Client: My target is a bacterial DUF4258 domain-containing protein: MFEVIDFSVHLLLKIEILKSHDINISKEIIEDIVRFPDKIEMGYKGRQIAQKGFDETHVLRVIYETKPEKILVITVYPGRRSRYEKD

My starting binder is a nanobody: QLQLVETGGGLVKPGGSLRLSCVVSGFSLELFQMAWVRQAPGKELEWVSSIMSLEDITYYEDSVKGRFTISTDNAKNTLYLQMSSLKPEDTAVYYCARTIIYGTPDTSEFDHWGQGTQVTVSS

This is the structural model for those sequences.
């Protein structure tokens, strides 16, 4: 069974800011990245970072926390493939 | 409307320290990658350091790592660069800048810049 995915206030605000920069990221895209990432890294304070290709030069990185009953998505950001797709 | 204002530059002797500040208005700095970028006389822009304060991620150019510390005070919407063990090659105008794209050494992706503050390291 897929876990419940919930979105922080910060994440929702980030989606709107990205949209104003012509980077349209839906909640469905973020959920897909969390469930089916290209890779997962460990972040600070026990957070995970799910990463997936976004376009020719960028990936999306989604930072989330795993809680007992849900996954809480903290933020999302685009990043350069050259920085984040080493190895 | 959007403003980034650097202060704290000056003349300092080699081995000295300086703290740069960048006061931001018109946006919340924690929603962006904030960066320090410098330009020495006759040289190209050189990225120095970045912070994504909400994500608790910092990056440094190799030549400043261990000597410079980037930080923020989100309540004051202010970005800092603490510089120590300063060398003559650190002499430059220092700019603060923002971008929505993370992990950038490429300065072409910064969309807003401050006016710069001069740092001079000299005997």
């Amino acid at each position: 069974m897929f876990e419940v995915i919930d979105f922080s206030v910060h994440l929702l605000l980030k989606i709107e800011i990205l949209k104003s920069h012509d980077i349209n990221i839906s909640k469905e895209i973020i959920e897909d990245i969390v469930r089916f990432p290209d890779k997962i890294e460990m972040g600070y304070k026990g957070r995970q970072i799910a990463q997936k290709g976004f376009d020719e030069t960028h990936v999306l990185r989604v930072i989330y926390e795993t809680k007992p009953e849900k996954i809480l998505v903290i933020t999302v950001y685009p990043g350069r493939r050259s920085r984040y797709e080493k190895d | 409307q959007l403003q980034l204002v650097e202060t704290g530059g000056g003349l300092v002797k080699p081995g000295g320290s300086l703290r740069l500040s960048c006061v931001v208005s018109g946006f919340s700095l924690e929603l962006f990658q904030m960066a320090w970028v410098r330009q020495a006389p006759g040289k190209e822009l050189e990225w120095v350091s970045s912070i994504m304060s909400l994500e608790d991620i910092t990056y440094y150019e190799d030549s400043v790592k261990g000597r410079f510390t980037i930080s923020t005070d989100n309540a004051k919407n202010t970005l800092y660069l603490q510089m120590s063990s300063l060398k003559p090659e650190d002499t430059a105008v220092y700019y603060c800048a923002r971008t929505i794209i993370y992990g950038t050494p490429d300065t072409s992706e910064f969309d807003h810049w401050g006016q710069g503050t001069q740092v001079t390291v000299s005997s």

What is the site like?

Consultant: It spans target helices carrying H10, I17, H21 and R83, and strands carrying Y44, I63, Y77 and R80. Numbering is sequential along each chain, with no antibody scheme. Every structure and binding change here is a computational prediction, not an observation.

Client: Is binder Y59→W + I100→R likely to gain or lose affinity?

Consultant: It is predicted to lose heavily. Y59 touches target R83 and hydrogen-bonds to Y84, while I100 rests against target L18 and H21. The candidate has no reliable pose. Arginine may suit that partly greasy patch poorly, but neither replacement is isolated.

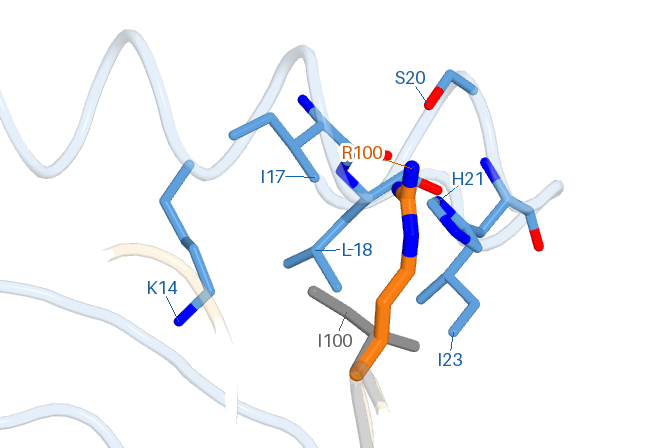
I100→R laid onto the earlier pose near target L18 and H21, with the old side chain gray, the new orange and target residues blue. Here and below, any dashes link polar atoms that lie close in one sampled model; the discussion ignores those that don't recur across predictions.

Client: What happens to affinity with L54→Q + I101→T?

Consultant: Predicted affinity falls. L54 lies against target H10, and I101 against target H58 and P78. Making both polar plausibly sacrifices packing, although the new pose is too uncertain to tell.

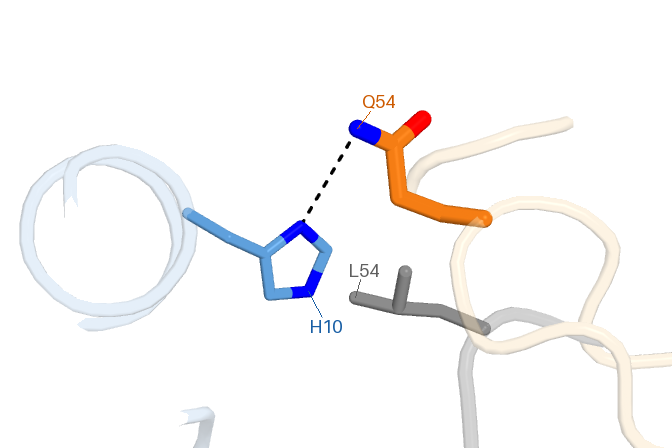
L54→Q beside target H10.

Client: Is L54→V + I101→F enhancing, neutral or detrimental?

Consultant: Strongly enhancing, as modelled, so it becomes the incumbent. V54 in CDR2 keeps target H10 and adds a backbone hydrogen bond to R47. F101 in CDR3 keeps target H58 and P78 and reaches R80, perhaps because a ring covers more surface. Binder M52 gains target Y77, while binder Y59 loses its contacts. The replacements share the credit.

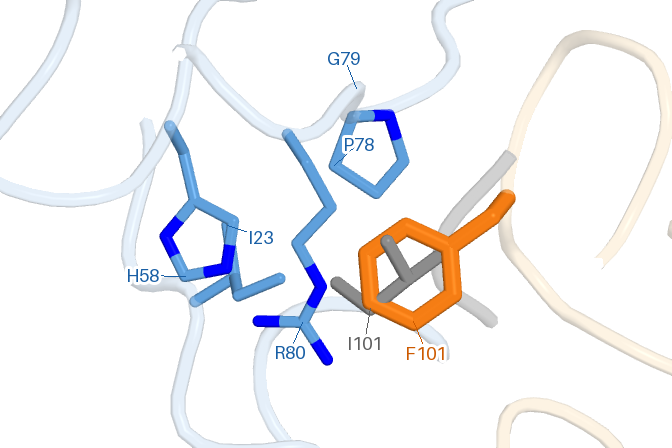
I101→F among target H58, P78 and R80.

Client: Would I57→K + I100→P + F101→I bind more weakly than the incumbent, or more strongly?

Consultant: Far more weakly, by prediction. Position 57 leaves target Y44, P100 retains target L18 and H21 but loses P78, and I101 touches only target I23. The pose shifts, and binder L31 loses packing along the target helix. Proline may distort CDR3.

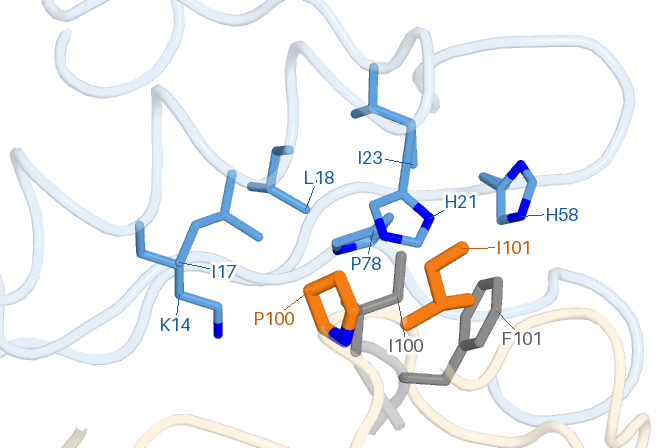
I100→P + F101→I near target L18, H21, I23 and P78.

Client: What does M52→F + V54→P do to binding?

Consultant: Decline is the prediction. F52 meets target Y77 as methionine does, but P54 gives up target H10 and the R47 hydrogen bond, merely grazing Y44 and R47. Proline's constrained backbone may fit CDR2 poorly.

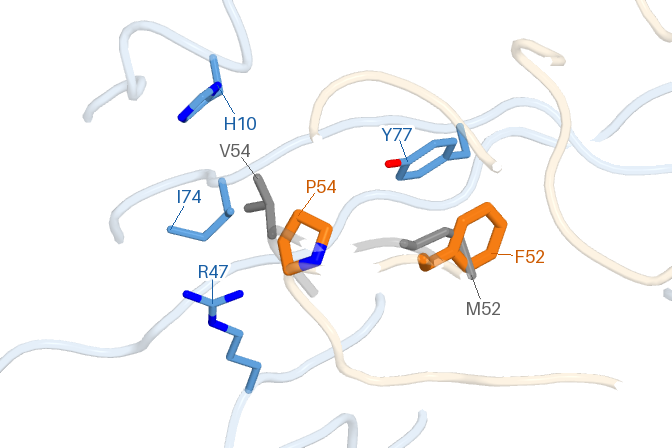
M52→F + V54→P near target H10, R47 and Y77.

Client: Should I expect a gain or loss from I57→Y + I100→F?

Consultant: A large computed loss. I57 sits against target Y44, and I100 against target L18, H21 and P78. The rings may be too bulky, but there is no dependable pose to confirm that.

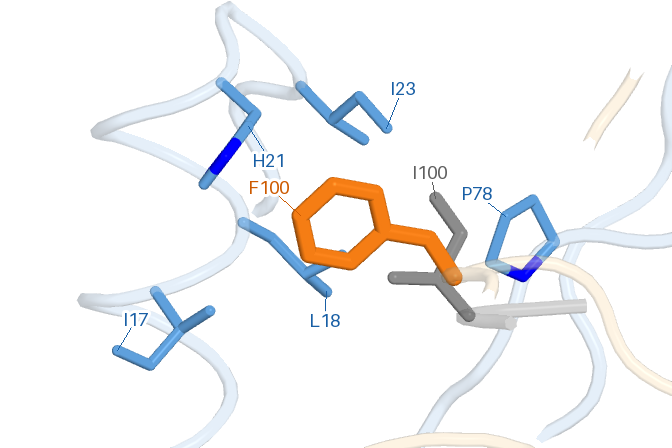
I100→F among target L18, H21 and P78.

Client: How does affinity respond to L31→I + F101→V + Y102→W?

Consultant: It drops sharply in the model. L31 spans target H10, L13, K14 and I17, whereas I31 keeps only I17. V101 makes no lasting contact. W102 touches target K14 and Y77 but lacks tyrosine's backbone hydrogen bonds with target P78 and Y84. Both CDR1 and CDR3 seem to fit less closely.

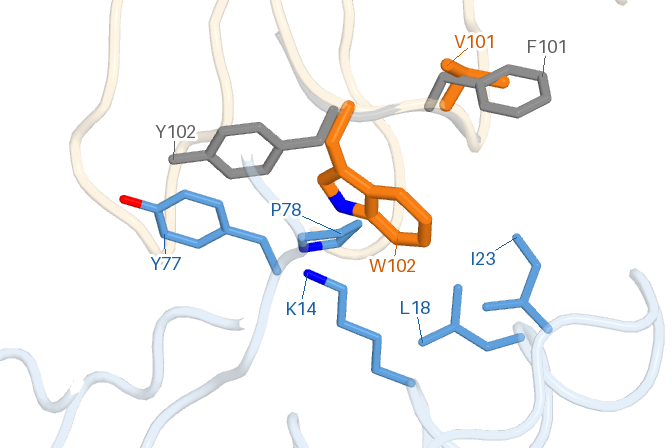
F101→V + Y102→W near target K14, Y77 and P78, with the old binder laid onto the new pose.

Client: How would you classify L31→I + F32→T?

Consultant: Predicted to be very detrimental. I31 loses target L13 and K14, and T32 only brushes target I17, where phenylalanine packs. Side chains that branch near the backbone may lack the reach this helix needs.

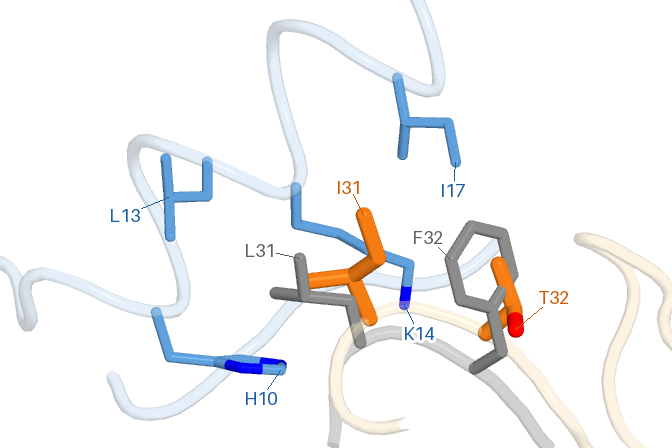
L31→I + F32→T beside target H10, L13, K14 and I17.

Client: Weaker or stronger with L31→G + I57→M?

Consultant: Weaker is expected. Glycine has no side chain to take over leucine's helix packing, and M57 trades target Y44 for glancing contact with I63 and Y77. Binder E55 gains hydrogen bonds to target H10 and T75, apparently without compensating.

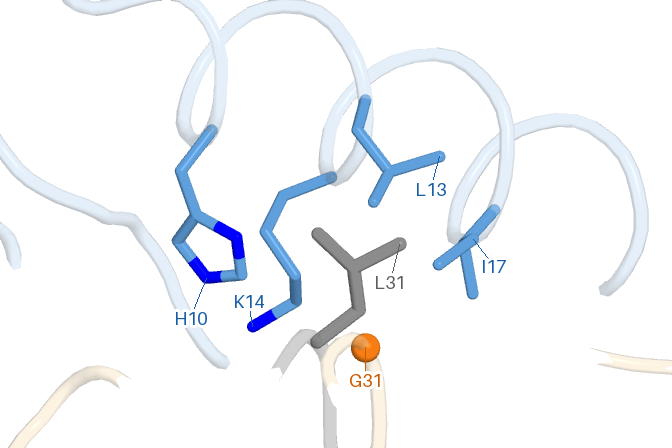
L31→G beside target H10, L13, K14 and I17.

Client: Your brief verdict on F101→I + D111→T?

Consultant: A predicted decline. I101 keeps target H58 and P78 but misses R80, and T111 drops aspartate's hydrogen bond to target H21. Either loss could be responsible.

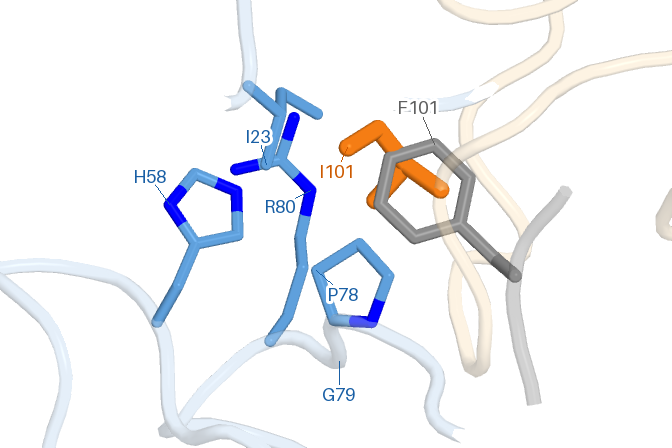
F101→I near target H58, P78 and R80.

Client: Does M52→F + Y102→L stand to gain or lose affinity?

Consultant: It is expected to lose a great deal. F52 keeps target Y77, and L102 keeps target R61, Y77 and the P78 backbone bond but loses Y84. Binder V54 also loses its bond to target R47. Both candidates with F52 fare worse, so its bulk may disturb CDR2.

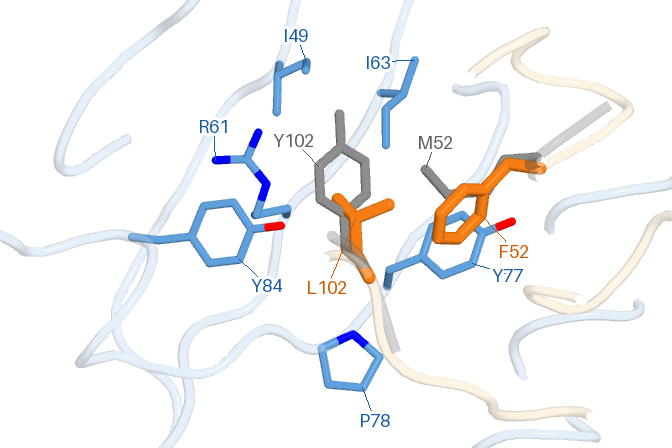
M52→F + Y102→L near target R61, Y77, P78 and Y84.

Client: Where does affinity go with E55→V + D56→W + Y102→M?

Consultant: Modelled affinity rises, making this the incumbent. V55 keeps target I63 while giving up T75 and Y77. W56 exchanges a salt bridge with target K45 for packing across Y44, K45 and R47. M102 holds target R61, Y77 and the P78 backbone bond, though not Y84. Broad nonpolar contact may suit these strands better than acids do, but individual contributions are unresolved.

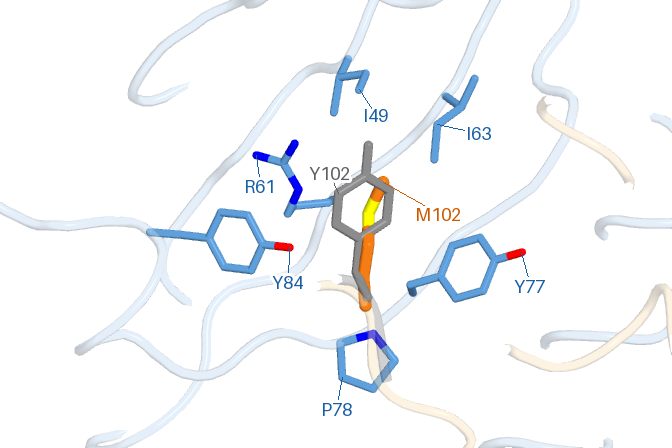
Y102→M near target R61, Y77, P78 and Y84.

Client: Is E30→Y + T104→W helpful, neutral or harmful?

Consultant: Very harmful, the prediction says. E30 skims target H10, whereas Y30 hydrogen-bonds to target R47. W104 keeps the backbone bond to target R83, adding packing there and a bond to R80. However, binder L31 stops packing against target L13, K14 and I17, which may outweigh those gains.

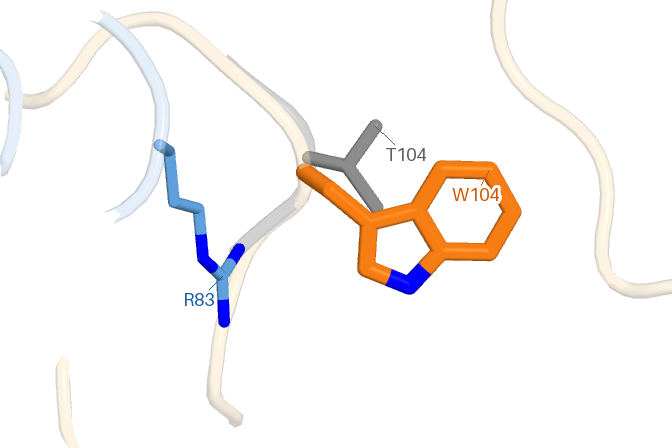
T104→W beside target R83.

Client: Would M102→A + D106→E bind more weakly or more strongly?

Consultant: Probably neither; predicted binding is about equal, and the incumbent stays. A102 loses target R61 but retains Y77 and the P78 backbone bond. E106 turns a faint contact with target R80 into a salt bridge. Either the effects cancel, or position 102 works largely through its backbone.

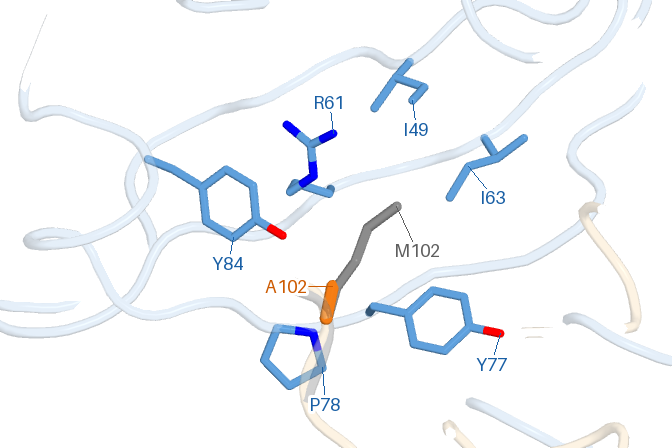
M102→A near target R61, Y77 and P78.

Client: Can you sum up F101→I + P105→R?

Consultant: A steep computed decline. I101 keeps target P78 but loses H58. Where proline scarcely meets target R83, R105 brings a positive charge close, probably causing repulsion.

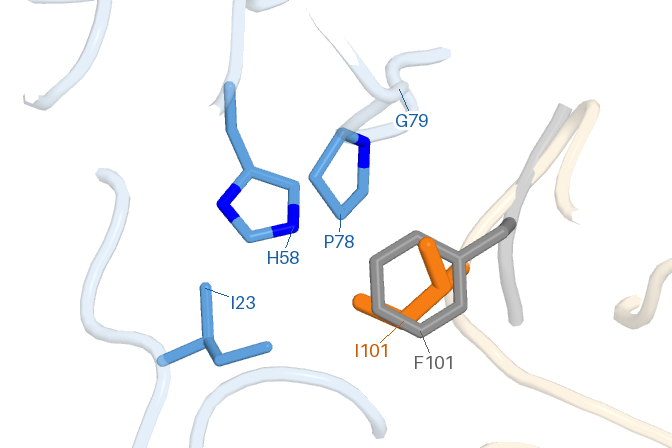
F101→I near target H58 and P78.

Client: Is E30→D + E109→D likely to gain or lose affinity?

Consultant: A gain is predicted, and it becomes the incumbent. D30 turns a marginal contact with target H10 into a backbone hydrogen bond. D109 stops packing against target R80 but keeps the salt bridges to R80 and R83, while binder F101 gains target G79 and R80. The shorter acids may let the loops settle closer.

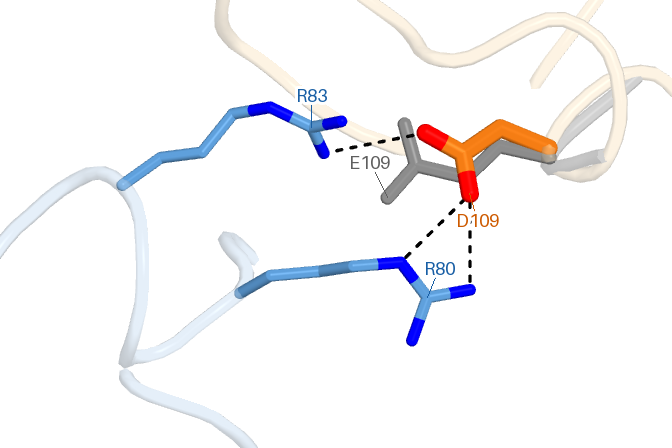
E109→D beside target R80 and R83.

Client: Which design is best overall?

Consultant: The one carrying E30→D + L54→V + E55→V + D56→W + I101→F + Y102→M + E109→D. It is predicted to bind far better than the start, with a confidently modelled interface: QLQLVETGGGLVKPGGSLRLSCVVSGFSLDLFQMAWVRQAPGKELEWVSSIMSVVWITYYEDSVKGRFTISTDNAKNTLYLQMSSLKPEDTAVYYCARTIFMGTPDTSDFDHWGQGTQVTVSS

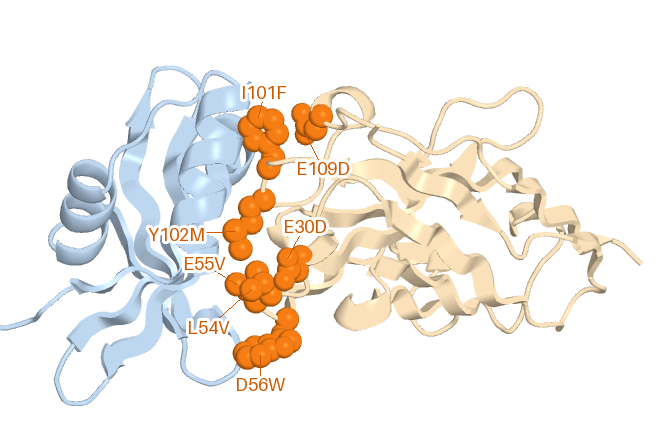
The final complex, with the target pale blue, the binder pale orange and side chains differing from the start as orange spheres.

Client: What does this target want from a binder?

Consultant: The predictions favor fitted hydrophobic packing with acids alongside, though grouped replacements make each preference an inference. Binder L31 and F32 cover the target helix around I17. Binder I100 meets target L18 and H21, and an aromatic at 101 spans target H58 and P78 to R80. In CDR2, they favor methionine at 52, compact valines at 54 and 55, and tryptophan at 56.

Binder position 102 accepts tyrosine, methionine or alanine in designs that keep its backbone bond to target P78. Aspartates suit binder 30 beside target H10, 109 beside target R80 and R83, and 111 beside target H21.

The predictions argue against proline at binder 54 or 100, bulkier residues at 52 or 100, smaller ones at 101, positive charge near target R83, and new contacts that cost binder L31 its packing on the helix.